A nanobody against a mealybug odorant-binding protein

A surface that mixes hydrocarbon with charge poses a double problem: a binder must cover the nonpolar side chains without depriving their charged neighbours of water or polar partners. This largely helical site on an odorant-binding protein from Pseudococcidae was such a surface, with leucine, methionine and valine set among aspartates and glutamates.

Target sequence: MFKLTSLILLFCVSTHVFADDIPEELKEMIKNLHNQCVGETGVSEAAIADANNGKFNGEESLKCYMKCLMASVGIIDDDGVFDGEAFVDLLPNSMKSHGEKLVKACKPEGSNACDVAYNLNLCNYNLDPSKYTLY

Starting nanobody (VHH): QVQLQESGGGLVQPGGSLRLSCAASGLTASWYLMSWYRQAPGKERELVATTGSRMKKPQYADSVKGRFTISRDNAKNTVSLQMNSLKPEDTAVYYCNLLAQRDDVLKSYWGQGTQVTVSS

Backbone model:
Amino acid sequence: MFKLTSLILLFCVSTHVFADDIPEELKEMIKNLHNQCVGETGVSEAAIADANNGKFNGEESLKCYMKCLMASVGIIDDDGVFDGEAFVDLLPNSMKSHGEKLVKACKPEGSNACDVAYNLNLCNYNLDPSKYTLY
Amino acid sequence: QVQLQESGGGLVQPGGSLRLSCAASGLTASWYLMSWYRQAPGKERELVATTGSRMKKPQYADSVKGRFTISRDNAKNTVSLQMNSLKPEDTAVYYCNLLAQRDDVLKSYWGQGTQVTVSS
Repeated sequence: MFKLTSLILLFCVSTHVFADDIPEELKEMIKNLHNQCVGETGVSEAAIADANNGKFNGEESLKCYMKCLMASVGIIDDDGVFDGEAFVDLLPNSMKSHGEKLVKACKPEGSNACDVAYNLNLCNYNLDPSKYTLY
Repeated sequence: QVQLQESGGGLVQPGGSLRLSCAASGLTASWYLMSWYRQAPGKERELVATTGSRMKKPQYADSVKGRFTISRDNAKNTVSLQMNSLKPEDTAVYYCNLLAQRDDVLKSYWGQGTQVTVSS
């Protein structure tokens, strides 16, 4: 008839649901910000996916995409000033200790706001890859 | 329980001004972000401006910098958008958005929208 063993293994992979970490009511906002920031910066979807796997390509479009997202929720400004208190306030209580580690360990350094955002994202990934997500 | 009501939309000529207002009811959080988004026909909803209870500076989309000003009145839980030097490209439904943490969950709330039409 057919080789069900291979199909069952594929379905088991599909049941590794990384349960939506995002509350349903935030998904529309995140989609809108993603699309707007992609449009403003020209970043590729592949570069975003690569960053989530630790491949930070260093391109200006990715750096400015990260800045666009952070600025849209008020945690960085156009001069590259990072608001660590606002960042921690955004996090659910279960993530606030991670946010405090980031603020303590990661310096907001760079020659412009895009560089600062990029360096903060790279530092955040290196603190704990399992807690890093770039939408 | 949380509800947002926009007002102040209308028809205006290019170069004119409008002031939008958004009132939040049922808000109990001390920390929040309030934003204006807009959606033109056939386009996706886009962020226009953001402010918050703890933000030091408002943030603006590039397309509106220098023309639009967001302000908030924490005593009334109200945010306003002053729109100057309006262009036909600003024609859209404008939505108020509230982002706030409730019961250890970050939640986003949307108003019903108010129409802004810029036409000669």

All structures and changes in binding were computed predictions, and none was checked by experiment. Residues are numbered sequentially along each chain, and the starting nanobody served as the first lead.

The first candidate changed Q to L at position 101 in CDR3, where glutamine hydrogen-bonded to the backbone of target D89 and L91. It came out far behind in the prediction, with no reliable bound arrangement. Leucine's side chain cannot make those bonds, and in this setting apparently nothing compensated.

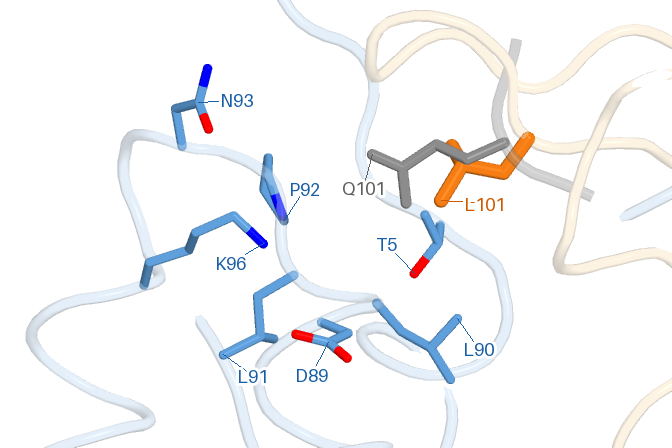
Q to L at position 101, with the old side chain gray, the new one orange and target residues, including D89 and L91, blue. Throughout, dashed lines are the polar contacts of just the one model drawn; some don't hold up in repeat predictions, and the text doesn't count them.

The next candidate paired Q to L at position 101 with L to V at position 33, a CDR1 residue resting against target V73. It came out ahead in the prediction and became the current lead. Binder V33 kept that contact, L101 lay against target L90 and L91, and binder L99 also reached target V73. The smaller V33 may have let CDR3 settle where leucine could contribute nonpolar packing.

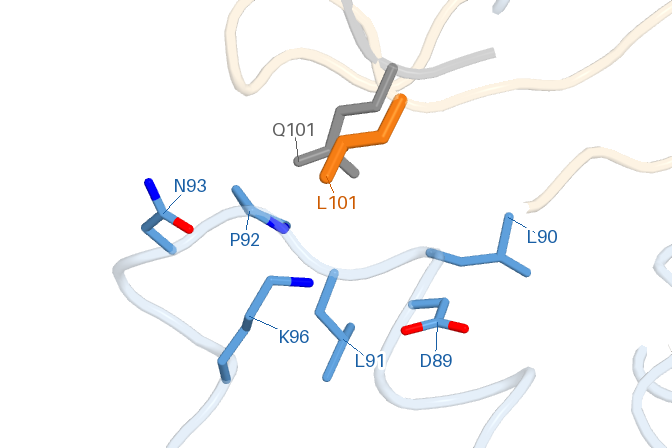
Q to L at position 101, near target L90 and L91.

In CDR3, L to F at position 106 enlarged a side chain that touched target L26. This was predicted to be strongly deleterious. Phenylalanine reached target L7, P23 and L26, but the nanobody shifted: its framework residues Y37 and L47 left target L33, and a backbone hydrogen bond to target Q36 disappeared. The ring seemed to gain local contact at the expense of overall fit.

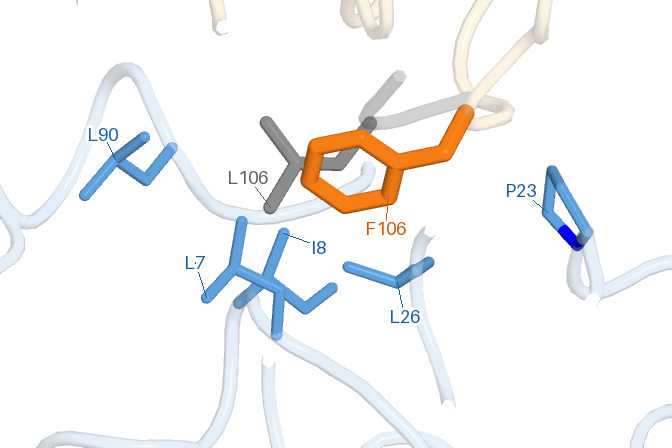
L to F at position 106, near target L7, P23 and L26.

Another candidate combined L to G at position 101 with D to L at position 104. The leucine had covered target L90 and L91, while the aspartate touched target P92 and hydrogen-bonded to N93. The result was expected to be a much weaker binder and could not be placed reliably. Lost packing, lost hydrogen bonds and a more flexible loop could all have contributed.

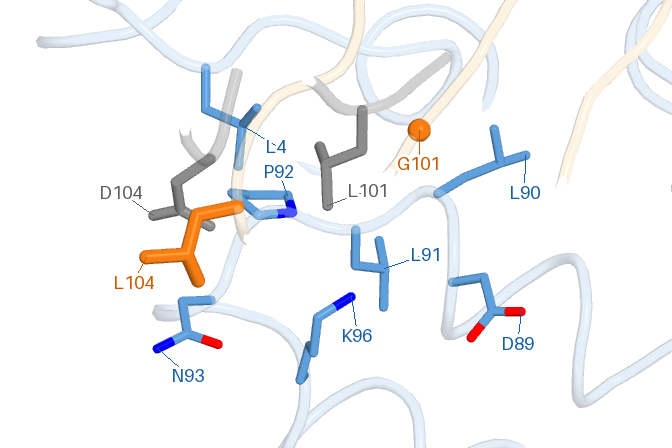
L to G at position 101 and D to L at position 104, near target L90 to N93.

The edit S to A at position 108 removed a CDR3 hydroxyl beside target L26. It was expected to enhance affinity and was carried forward. Alanine met target E25, L26 and M29, while binder W110 gained packing against E25 and a hydrogen bond to its backbone. A small nonpolar group probably fitted this helix better.

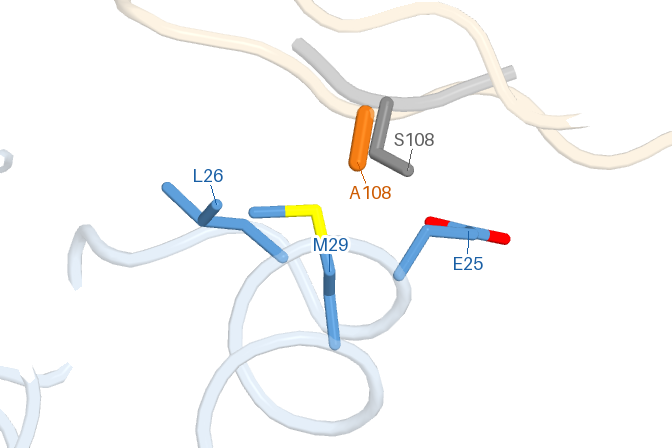
S to A at position 108, near target E25, L26 and M29.

Next came W to L at position 31 and D to H at position 104. The CDR1 tryptophan had spanned target A86, D89 and L90, and the aspartate had engaged target P92 and N93. The candidate fell far behind in the prediction. Binder L31 missed target L90, H104 only grazed N93, and neighbouring CDR3 contacts with target L91 and P23 were lost. A loosened CDR3 was a plausible cause, although neither edit was tested alone.

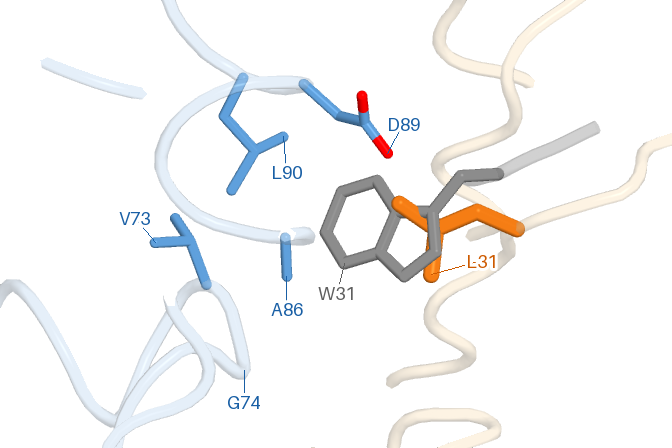
W to L at position 31, near target A86, D89 and L90.

The edit S to A at position 35, where CDR1 brushed target S72, was joined to L to F at position 106, beside target L26. Together they were expected to reduce affinity sharply. Binder A35 had no stable partner, and F106 touched target L26 and L90. Binder L99 lost target V73 and D104 lost contacts with N93, again suggesting that the ring disturbed its surroundings.

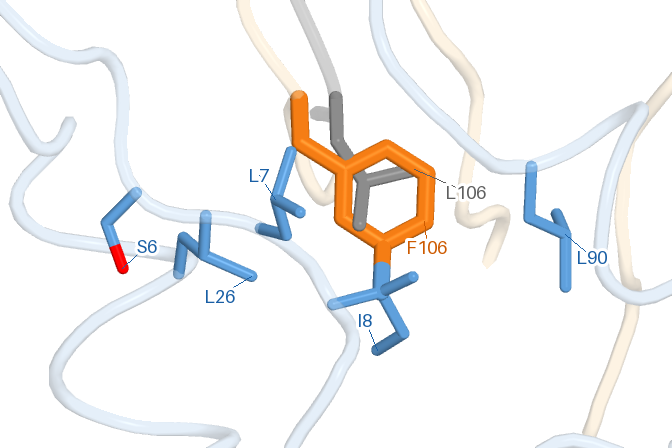
L to F at position 106, near target L26 and L90.

One candidate carried W to T at position 31, K to R at position 56 and R to V at position 102. Of the old residues, only tryptophan had steady contacts, with target A86, D89 and L90. The set was predicted to be beneficial and became the current lead. Threonine stayed against A86 and D89 and hydrogen-bonded to the latter, while binder L101 gained target P92. Binder R56 only skimmed target V81, and V102 had no lasting contact. The new hydrogen bond may have helped, but the credit could not be divided among the edits.

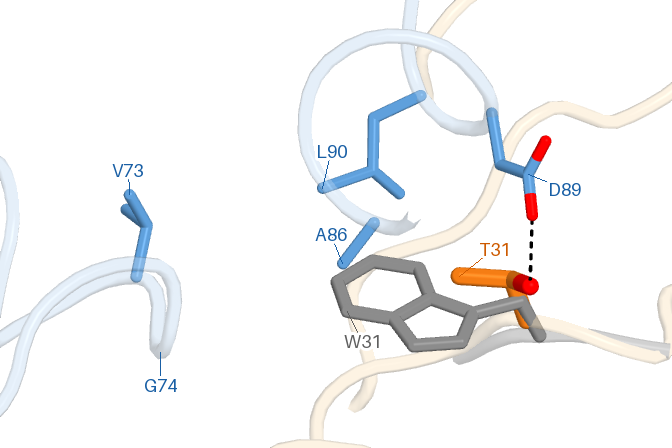
W to T at position 31, near target A86 and D89.

In CDR2, G to N at position 52 added a side chain where glycine had grazed target G74. The edit was predicted to be neutral and was not kept. Asparagine hydrogen-bonded to target D83 and the backbone of G74, perhaps only repaying the cost of removing water from these groups.

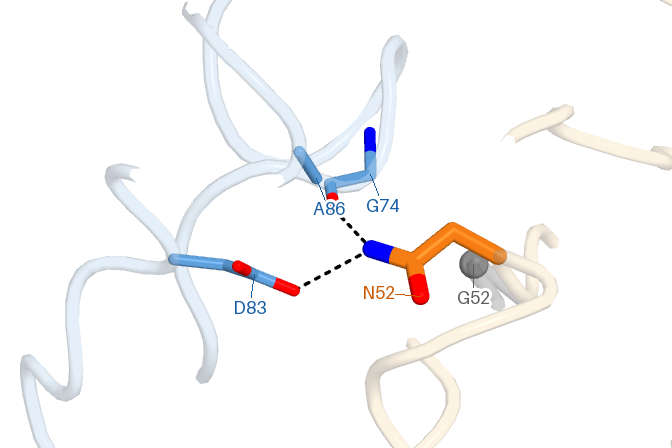
G to N at position 52, near target G74 and D83.

Nearby, R to L at position 56 replaced an arginine in marginal contact with target V81. The prediction put it level with the current lead, which stood. Leucine spread over target I75, I76, D77, V81 and D83, while binder R45 lost its hydrogen bond to target N32. Gains and losses may have cancelled.

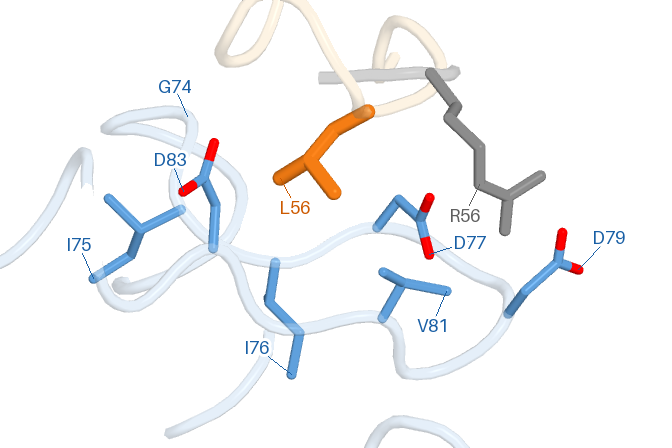
R to L at position 56, near target I75, I76 and V81.

The edit K to S at position 57 removed a CDR2 lysine that lay along target D77 and formed a salt bridge with D79. Predicted affinity was essentially unchanged, and lysine was retained. Serine still touched D77, so the salt bridge appeared dispensable, as such pairs often are when water competes for them.

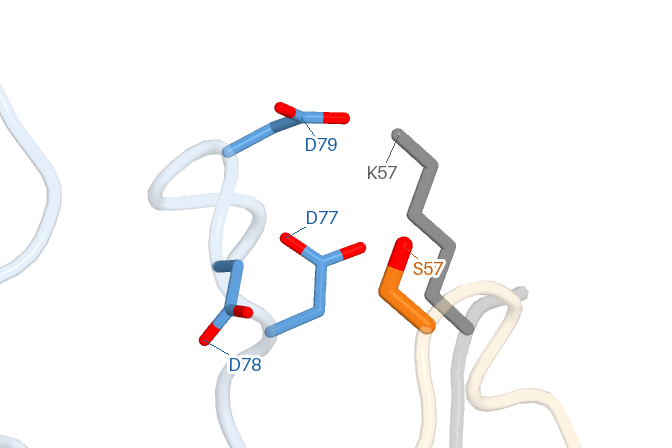
K to S at position 57, near target D77 and D79.

A further candidate restored two starting residues through T to W at position 31 and A to S at position 108. Threonine had hydrogen-bonded to target D89, and alanine had rested on target L26 and M29. This combination was expected to be a far weaker binder. Both restored residues touched more of the target, yet the D89 bond vanished, as did contacts elsewhere with target N32, S72 and P23. Broader local contact apparently came with a poorer overall fit.

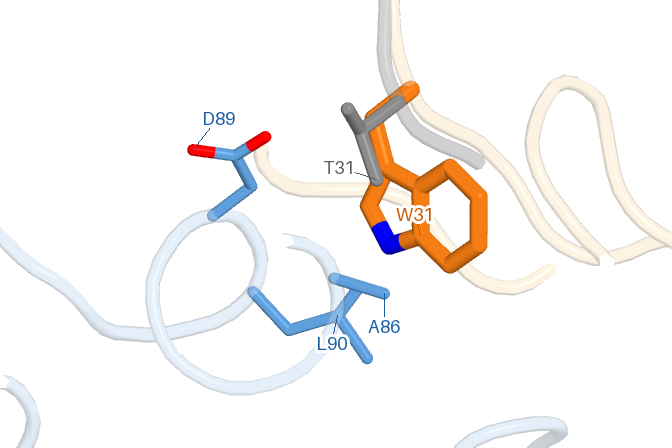
T to W at position 31, near target A86, D89 and L90.

Aromatic rings entered with S to F at position 35, at the edge of target S72, and K to Y at position 57, against target D77 and D79. The pair was predicted to be highly deleterious. Phenylalanine reached target M29 and V73, and tyrosine met target D77, V81 and D83. However, binder T31 lost its D89 hydrogen bond and Y37 left target L33, suggesting that the added bulk pried other regions apart.

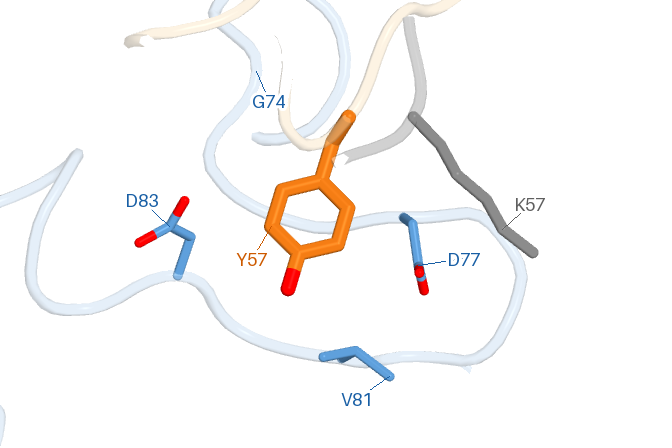
K to Y at position 57, near target D77, V81 and D83, with the old binder overlaid on the new pose.

The edits M to Y at position 55 and A to K at position 108 altered a CDR2 contact with target G74 and a CDR3 contact with target L26 and M29. They were expected to reduce affinity greatly. Tyrosine found no steady partner, lysine kept only M29, and the nanobody moved, losing framework contacts with target N32 and L33. Either larger side chain could have forced the shift.

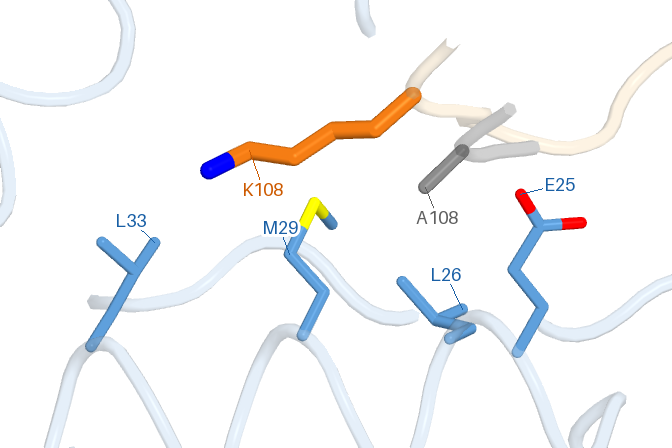
A to K at position 108, near target E25, L26 and M29.

Another pairing, R to A at position 56 and K to Q at position 57, removed positive charges near target V81 and against target D77 and D79. It was predicted to be neutral, leaving the current lead in place. Alanine touched target I76 and D77, and binder Q57 made a backbone hydrogen bond with D77. Neither charge seemed essential.

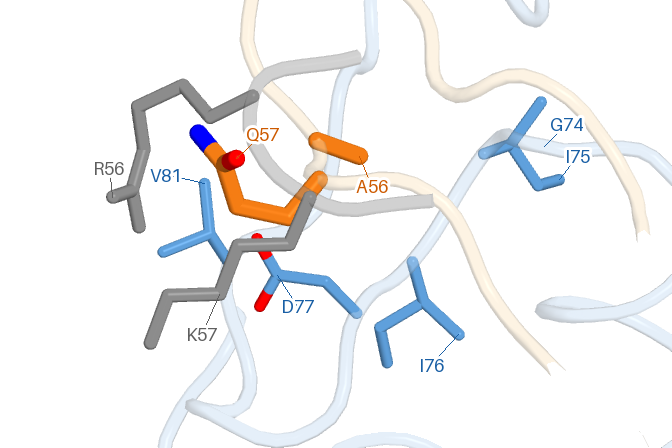
R to A at position 56 and K to Q at position 57, near target I76 and D77, with the old binder overlaid on the new pose.

The best design was therefore the eighth candidate, which differed from the start by T31, V33, R56, L101, V102 and A108 and came out far ahead of it in the prediction.

Final sequence: QVQLQESGGGLVQPGGSLRLSCAASGLTASTYVMSWYRQAPGKERELVATTGSRMRKPQYADSVKGRFTISRDNAKNTVSLQMNSLKPEDTAVYYCNLLALVDDVLKAYWGQGTQVTVSS

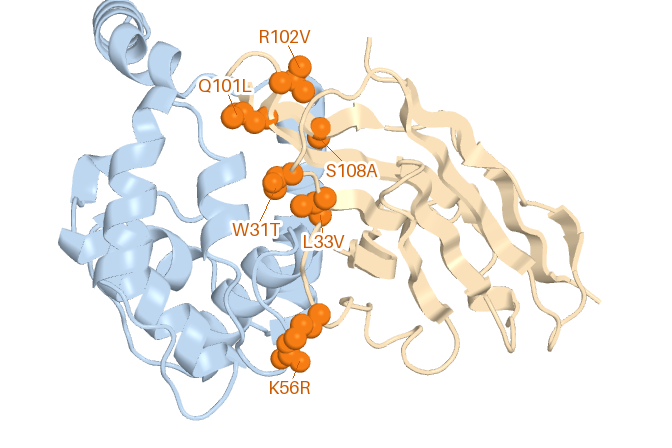
The final complex, with the target pale blue, the binder pale orange and side chains that differ from the start as orange spheres.

The predictions favored modestly sized nonpolar side chains over the target's hydrophobic patches: binder V33 and L99 on target V73, L106 on L26 and L90, A108 on L26 and M29, and L101, when accompanied by V33, on L91 and P92. Framework Y37 and L47 covered target L33, and W110 covered target E25 and M29. The favored design also offered short polar partners, binder T31 for target D89 and D104 for target N93, although neither was tested in isolation.

Binder positions 52, 56 and 57 tolerated several edits without predicted gain. The predictions disfavored phenylalanine at 106, along with combinations that replaced D104 or added bulk at 35, 55 or 108. Overall, they rewarded a fit that preserved CDR3 and framework contacts together over extra contact at any one position.